The target is a fimbrial-type adhesion domain-containing protein from Pseudomonas.

Target sequence: MGKRFLWVIAGWTFCHHAAAYDVLVNINGAIAANGCMVSFASQQMTVDFGNVATKQFYASNIPWGKQKFVIGLERCGGDATAVKVSFQGAADTDNAYLLQLTQGDGIATGLAIEILDVNSEAIPINTQSSAFTITPAVVTNELLFYAQYRSTASTVTAGPANATANFVLEYQ

Starting minibinder: DDDIPFDGPKLIAKYLEKIEAAPDDEARAALFLEFIRRLKKSGTPDYKAYKNAAISFFHRLFENDDVFEEVVASL

Predicted starting complex, target first:
């Protein structure tokens, strides 16, 4: 209970009451017979990176701002033994492994979202993670992931840096 | 000592209890590494999936995220 997340609002010329540098991860329902119920908290999650300075990105392919997030699975039936996750969304045009930022006027450029597995290794967008076993003895099986920014150009420009992905579960 | 069938869910549950009861992150790290050693010794074809599940269960039990991530990086 000692960790707190603080919203920092950057005052850019595009002040429309929107927070900058947010990542949105939306749930698009689980698919599988005999699967788990996705926890309420995991059905729509927001990963907040706070305020990110463009100077962190002096070259292409620089990661920054790693944040953990968890997908909670409940009431897993006795038939499911493992699960894999894919994060579905628009691939970045400069690096197809990354999640493209939400398009719009004045958005950050040269930047995309990278999703990482429990070992901090990249999970390309629209591909499956490695498996997690399902432990039937616990109320909630948690699936740990990380998200971070990664530069896709040598110059990153400031602006809103939000993105949306859905996750899809495959039970085994 | 391969006479008893490997039971990954029981092993995870056992180490959840042990790590939760541990006095500090140094002890938690030692227990996490002990879990991994036993998982490797089991020879289970599902090693990676059990490791991923264990990492996901154990992360909240550590007081310092840097210590936890250092342990995971050593695996």
């Amino acid at each position: 209970m000692g960790k707190r997340f603080l919203w920092v609002i950057a005052g850019w010329t595009f002040c429309h009451h929107a927070a900058a540098y947010d990542v949105l991860v939306n749930i698009n329902g689980a698919i599988a017979a005999n699967g788990c119920m996705v926890s309420f908290a995991s059905q729509q999650m927001t990963v907040d990176f706070g305020n990110v300075a463009t100077k962190q990105f002096y070259a292409s392919n620089i990661p920054w701002g790693k944040q953990k997030f968890v997908i909670g699975l409940e009431r897993c039936g006795g038939d499911a033994t493992a699960v894999k996750v894919s994060f579905q969304g628009a691939a970045d045009t400069d690096n197809a492994y990354l999640l493209q930022l939400t398009q719009g006027d004045g958005i950050a450029t040269g930047l995309a979202i990278e999703i990482l597995d429990v070992n901090s290794e990249a999970i390309p967008i629209n591909t499956q993670s490695s498996a997690f076993t399902i432990t039937p003895a616990v109320v909630t099986n948690e699936l740990l992931f990380y998200a971070q920014y990664r530069s896709t150009a040598s110059t990153v420009t400031a602006g809103p840096a939000n993105a949306t992905a859905n996750f899809v579960l495959e039970y085994q | 000592d391969d006479d008893i069938p490997f039971d990954g869910p029981k092993l995870i549950a056992k180490y959840l209890e042990k790590i939760e009861a541990a006095p500090d992150d140094e002890a938690r790290a030692a227990l996490f590494l002990e879990f991994i050693r036993r998982l490797k010794k089991s020879g289970t074809p599902d090693y990676k999936a059990y490791k991923n599940a264990a990492i996901s269960f154990f992360h909240r039990l550590f007081e310092n995220d840097d210590v936890f991530e250092e342990v995971v990086a050593s695996l």

However plausible they look, all structures and binding effects here are computed, not measured.

## Mutant 1: S56A

With S56A, predicted affinity improves over the starting design. The serine, in binder helix 3, hydrogen-bonds to the backbone of target strand residues E142 and L144. Alanine gives up those bonds and packs against target F132, so a small nonpolar contact seems to repay the loss in this setting. The mutant becomes the template, the best design so far, on which the next substitutions are made.

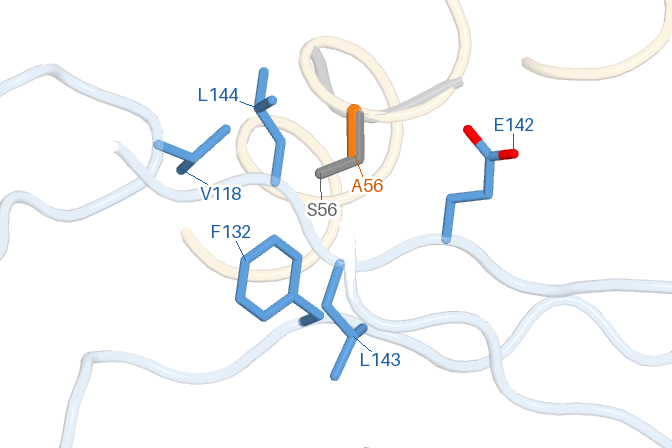
S56A near target F132, E142 and L144, with the old side chain gray, the new one orange and target residues blue. Here and below, any dashes link polar atoms that lie close in one sampled model; the text counts only contacts that most of the models share.

## Mutant 2: I55L and F57Q

Together, I55L and F57Q are predicted to stabilize the complex. Both lie in helix 3, and L55 covers target V118 as isoleucine did. F57 lay against target T135, V138 and N141, whereas Q57 only brushes V138 and T140 through E142. Elsewhere, binder K51 gains a hydrogen bond to target N119, while binder A56 and F68 meet target L143 and L144, respectively. The helix may be seating better, though neither substitution can be credited alone. Both enter the template.

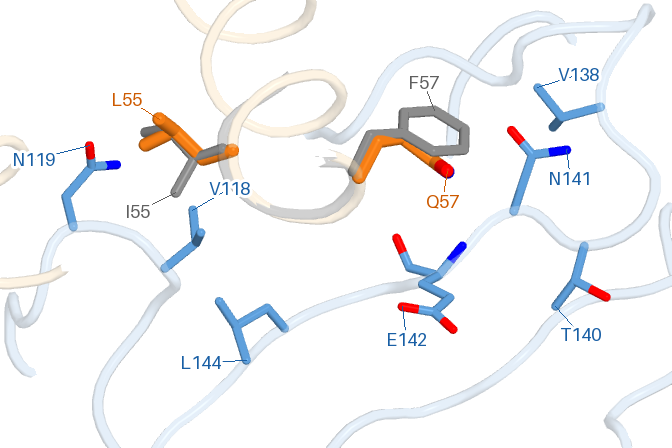
I55L and F57Q beside target V118, V138, T140 and N141.

## Mutant 3: A56M and D65E

If the binder takes on A56M and D65E, the complex is expected to form far less readily. In the template, A56 fits against target F132 and L143, and D65 in helix 4 makes a salt bridge with target K68. The mutant has no reliable modelled placement. Glutamate preserves the charge, so crowding by methionine is the likelier explanation, but the pair does not prove it. The template stands.

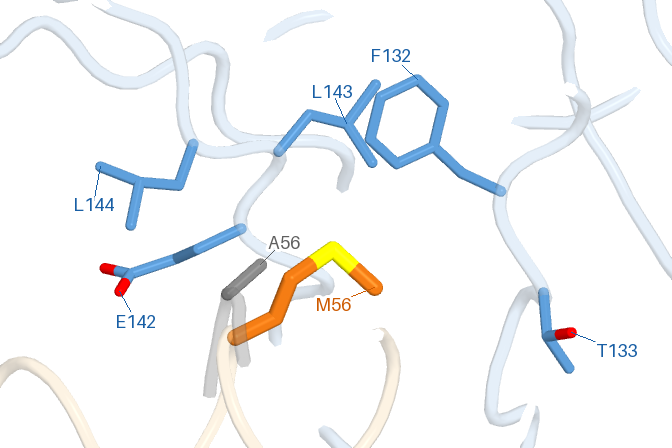
A56M among target F132, L143 and L144.

## Mutant 4: K51M and Q57V

The K51M and Q57V mutant is predicted to bind much more weakly than the template. Methionine cannot make the hydrogen bond from binder K51 to target N119, and valine puts a branched, nonpolar group where Q57 skims the target around T140. Either could matter, and with no dependable structure their effects cannot be traced. Neither is kept.

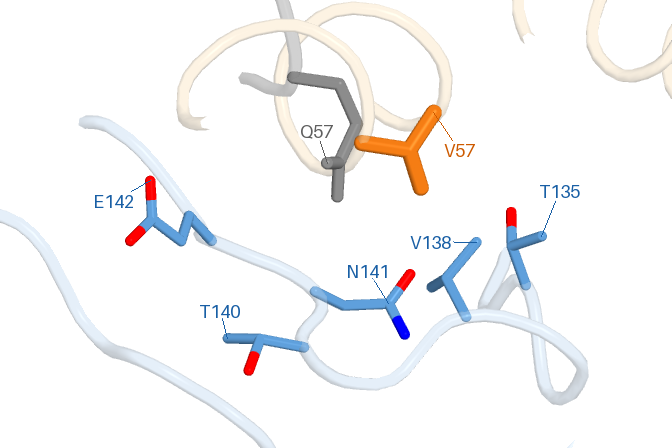
Q57V facing target V138, T140 and N141.

## Mutant 5: Q57L

Set against the template, Q57L comes out worse in predicted binding. Leucine replaces the light touch of glutamine with real packing on target V138. Binder A49 also gains a hydrogen bond involving target T133, but binder E69 loses contact with target Y146. More hydrophobic contact is not automatically useful: the polar target residues T140, N141 and E142 may suit an amide better. Q57 stays.

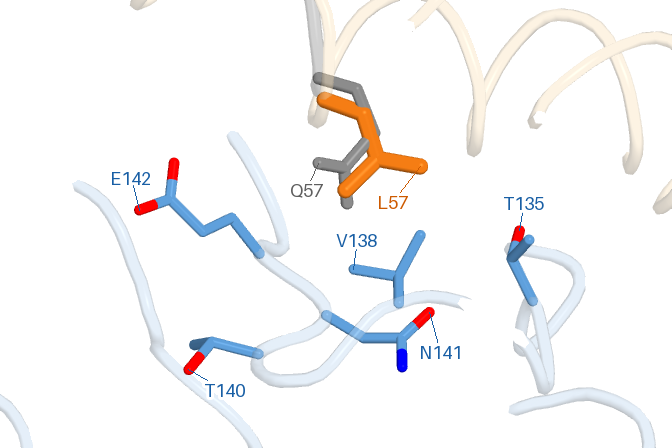
Q57L beside target V138, T140, N141 and E142.

## Mutant 6: R60Q

With R60Q, predicted affinity falls far below that of the template. The helix 3 arginine both lies against target E142 and forms a salt bridge with it. Glutamine, shorter and neutral, hardly reaches that residue. This single substitution suggests that the charge pair and its packing are a major anchor, and R60 is retained.

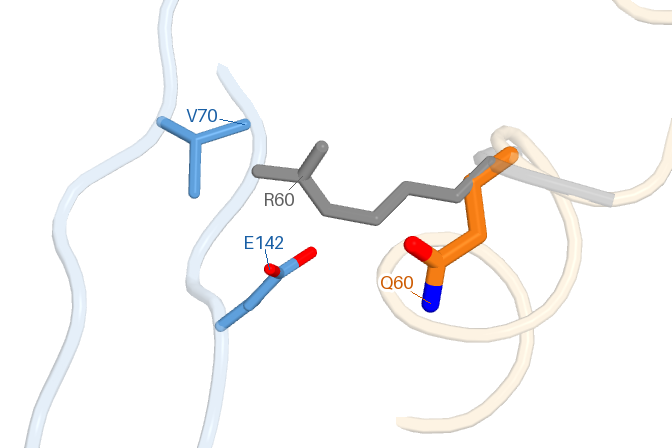
R60Q near target E142 and V70.

## Mutant 7: A53K and R60K

The combination of A53K and R60K is predicted to destabilize the complex severely, leaving no trustworthy binding arrangement. Binder A53 sits against target T133, where a long lysine may not fit. K60 keeps the positive charge but lacks the broad guanidinium group that engaged target E142. Because the changes come together, we cannot tell whether lysine alone could replace R60. The template is unchanged.

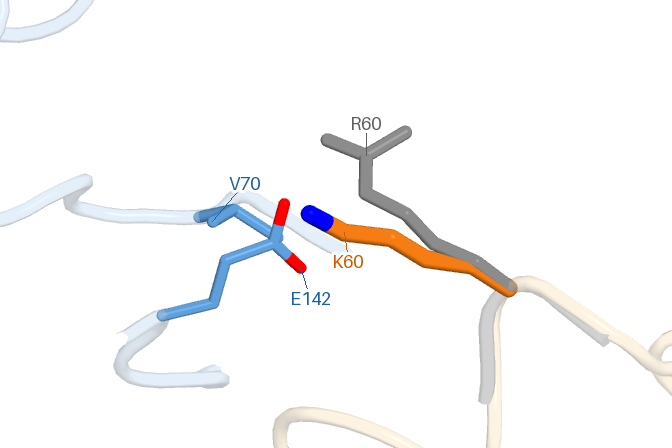
R60K near target E142 and V70, with the mutant superimposed on the template's pose.

## Mutant 8: A49V

If the binder carries A49V, its complex is expected to form much less readily. A49, in helix 3, rests on target A131 and shares a backbone-to-backbone hydrogen bond with target T133. With valine, the model finds no convincing placement. The chains approach closely here, and a branched side chain may make that approach harder. Alanine remains.

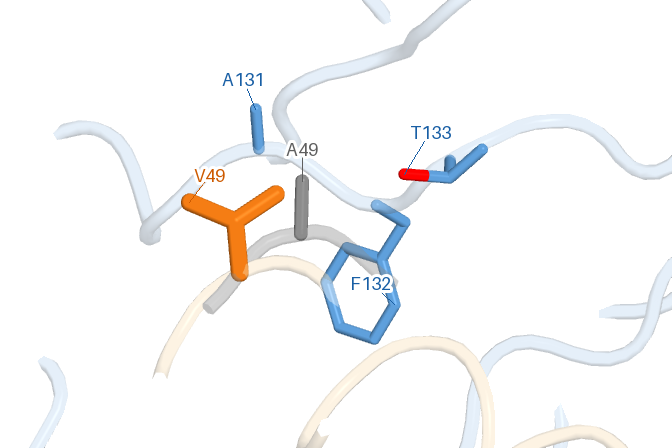
A49V beside target A131, F132 and T133.

## Mutant 9: A56S

The A56S mutant is predicted to bind more tightly than the template. Alanine touched target F132 and L143, while serine packs against L143 and L144 and hydrogen-bonds to the L144 backbone. This reverses the first substitution, yet both steps are favorable. The binder now has L55 and Q57, which presumably change how the hydroxyl meets the strand, so a residue's value depends on its neighbors. S56 joins the template.

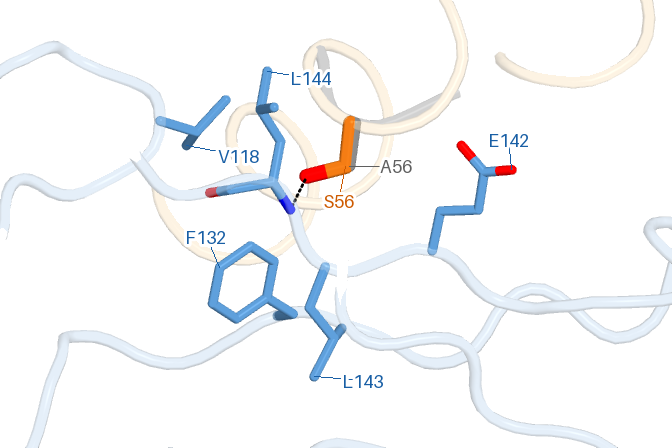
A56S among target F132, L143 and L144.

## Mutant 10: A49Q and N52D

Compared with the template, A49Q with N52D fares far worse in predicted binding. Q49 still touches target A131 but loses the backbone bond to T133. In helix 3, D52 keeps the asparagine's contacts with target V118 and N119, yet loses its packing on F132 and its hydrogen bonds to S130 and the A131 backbone. Aspartate lacks the amide's hydrogen donor, which could explain part of this.

Binder P9, K48 and E69 also lose contacts, although binder L16 gains one with target V138. The damage cannot be assigned to one substitution, and both are dropped.

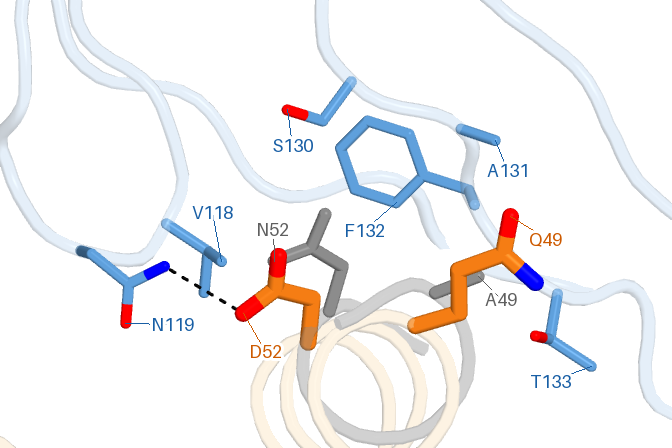
A49Q and N52D near target V118, N119 and S130 through T133.

## Mutant 11: L55N and E69L

With L55N and E69L, predicted affinity is diminished relative to the template. N55 trades hydrophobic packing on target V118 for a hydrogen bond to N119. In helix 4, L69 still lies against target Y146 but cannot make the glutamate's salt bridge with target K66. Either loss could be responsible, and the template is kept.

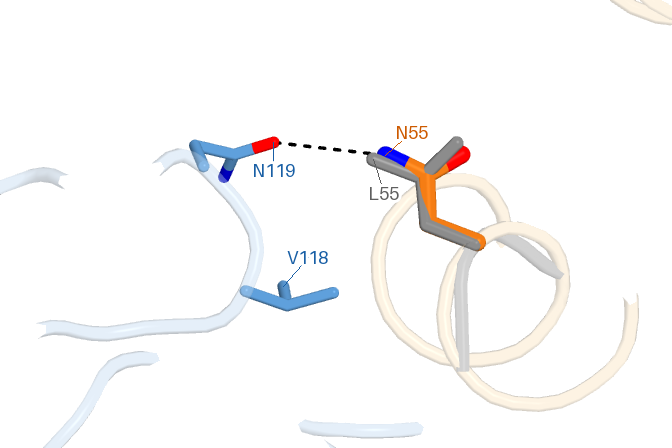
L55N beside target V118 and N119.

## Mutant 12: L16M and E69L

L16M with E69L is predicted to leave the stability of the complex about the same. In helix 1, methionine grazes target V138 just as leucine did. L69 again keeps target Y146 and gives up the bridge to K66. Unless M16 compensates, that bridge is dispensable, which points to L55N as the costly change in the previous mutant. The template does not change.

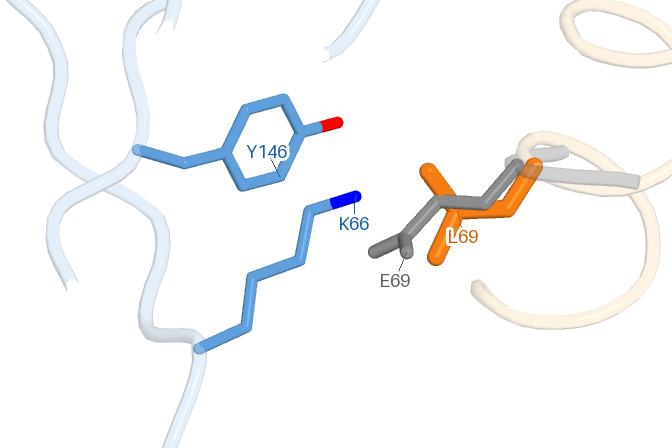
E69L between target K66 and Y146.

## Mutant 13: K48Q and Y50H

If the binder acquires K48Q and Y50H, the complex is expected to form more readily. Both sit in helix 3. Q48 makes only glancing contact near target S130, where lysine had packed. Y50 simply lay on target T133, but H50 adds hydrogen bonding to that residue, including a backbone interaction.

Binder A49 gains a further bond to target T133, binder P9 shifts from target P136 to T133, and binder Q57 now bonds to the target T140 backbone. The richer network around the threonine plausibly explains the gain, though histidine is not tested alone. Both substitutions pass into the template.

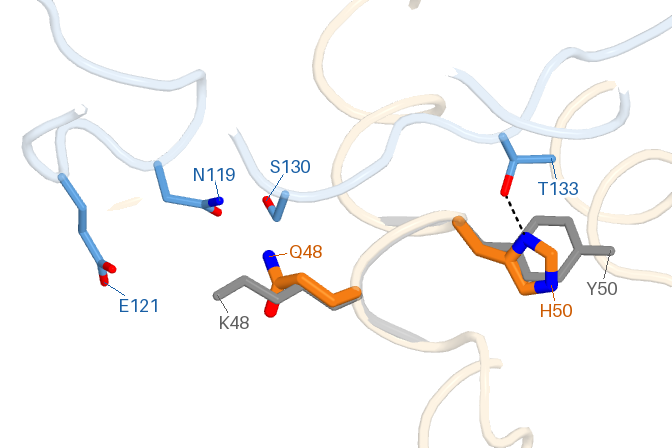
K48Q and Y50H near target N119, S130 and T133.

## Mutant 14: L55K and H59Q

The L55K and H59Q mutant is predicted to bind far more weakly than the template. K55 still packs on target V118 and bonds to N119, while binder K51 loses its own bond to N119. In helix 3, Q59 preserves the histidine's packing on target K68 and L144 but not its hydrogen bonds to K68 and E142.

Binder F68 also leaves target L144, and the bridge from binder E69 to target K66 disappears. New helix 1 contacts with target T133 and V138 apparently cannot offset these losses. Neither substitution is adopted.

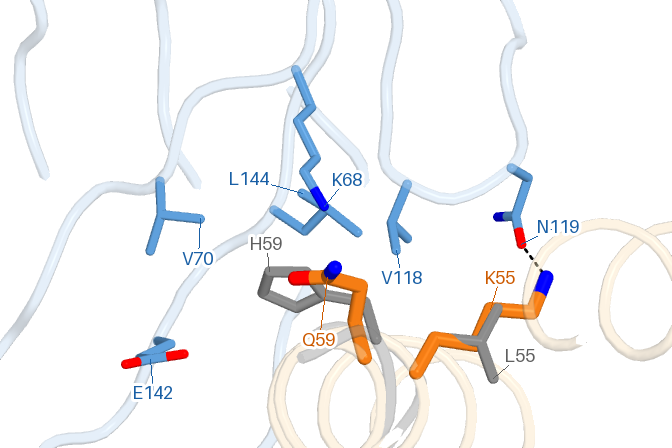
L55K and H59Q near target K68, V118, N119, E142 and L144.

## Mutant 15: A49I and V72A

Measured against the template in the calculation, A49I with V72A is worse for predicted binding. I49 retains the alanine's contacts with target A131 and T133, so branching here does not always prevent docking. In helix 4, A72 loses the valine's faint contact with target V118 and N119. Binder E69 exchanges its bridge to target K66 for a hydrogen bond to Y146, and binder S56 gains contact with target F132. These shifts do not clearly explain the decline. The template stands.

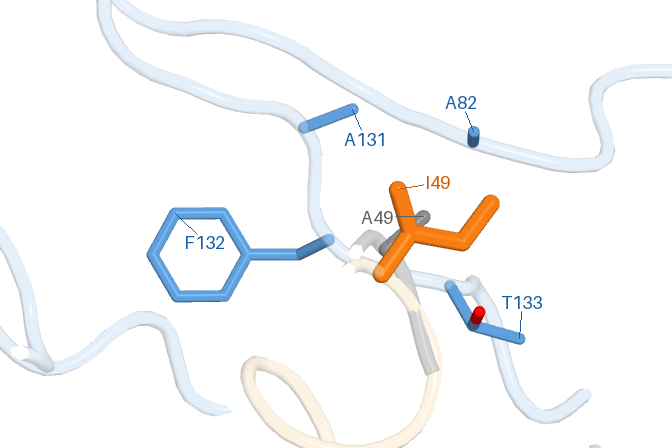
A49I beside target A131, F132 and T133.

## Mutant 16: D65E and E70A

With D65E and E70A, predicted affinity is essentially retained. The longer E65 keeps the salt bridge to target K68 and adds packing against it, while binder E69 loses its bridge to target K66. Binder position 70, also in helix 4, has no lasting target contact in either form. Either acid seems to serve at 65, strengthening the suspicion that A56M caused the loss in mutant 3. Neither change is carried forward.

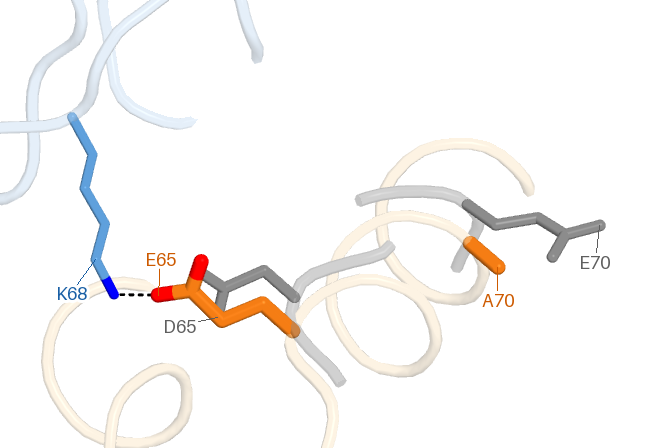
D65E and E70A, with target K68.

## Mutant 17: A29S and A53S

A29S with A53S is predicted to leave the complex about as stable as before. Binder position 29, in helix 2, makes no persistent target contact. S53 packs on target T133 as alanine did and adds a bond to its backbone, while binder Q57 moves its backbone partner from target T140 to E142. The added hydrogen bond brings no evident benefit, perhaps because burying a hydroxyl has its own cost. The template stays.

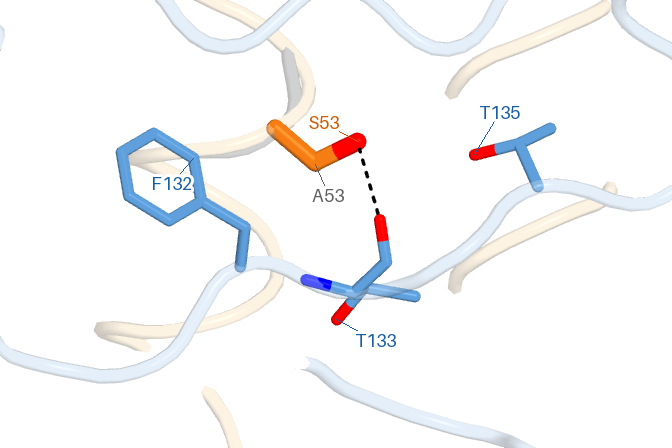
A53S near target F132, T133 and T135.

## Mutant 18: S56K and V72A

If the binder receives S56K and V72A, the complex is expected to form far less readily, and no credible arrangement emerges. Binder S56 nestles against target L143 and L144, whereas binder V72 only skirts target V118 and N119. V72A also appeared in a mutant that still docked, so the long, charged lysine is the stronger suspect. Both are discarded.

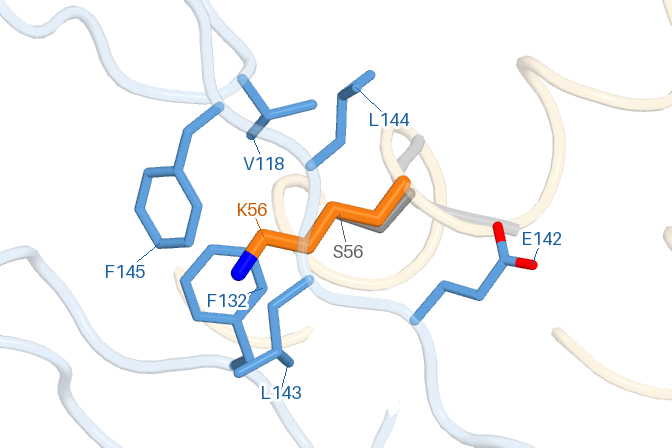
S56K among target F132, L143 and L144, with the mutant superimposed on the template's pose.

## What the predictions favor

The best design is mutant 13, which differs from the start by K48Q, Y50H, I55L and F57Q. Its predicted binding is far better than that of the starting design, and its interface is modelled with confidence.

Final sequence: DDDIPFDGPKLIAKYLEKIEAAPDDEARAALFLEFIRRLKKSGTPDYQAHKNAALSQFHRLFENDDVFEEVVASL

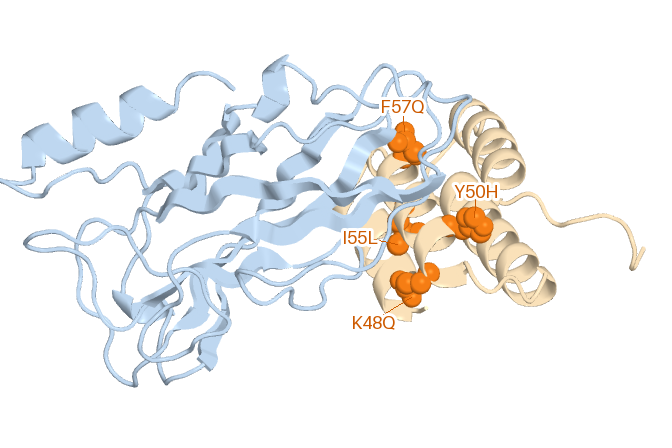
The final complex, with the target pale blue, the binder pale orange and the side chains that differ from the start as orange spheres.

The predictions favor a binder whose helix 3 lies close against the target's loops and the E142 to L144 strand. That fit calls for small binder residues: alanine at 49 beside target A131, alanine or serine at 53 against target T133, and serine or alanine at 56, depending on its neighbors. Every mutant with a larger residue at one of these positions fares worse, although most carry a second change.

Around them, the models favor well-placed polar groups. The clearest case is binder R60 paired with target E142. With less direct evidence, they favor binder H50 at target T133, K51 at N119, N52 across N119, S130 and A131, and H59 between K68 and E142. Binder position 57 prefers glutamine to leucine.

Hydrophobic contact appears useful where binder L55 covers target V118 and binder F68 meets target L144. Either acid at binder position 65 can pair with target K68, while the bridge to target K66 looks optional. The changes to avoid, on these predictions, are adding bulk to the close-fitting face of helix 3, neutralizing R60, and giving up established packing or hydrogen-bond networks for an isolated new contact.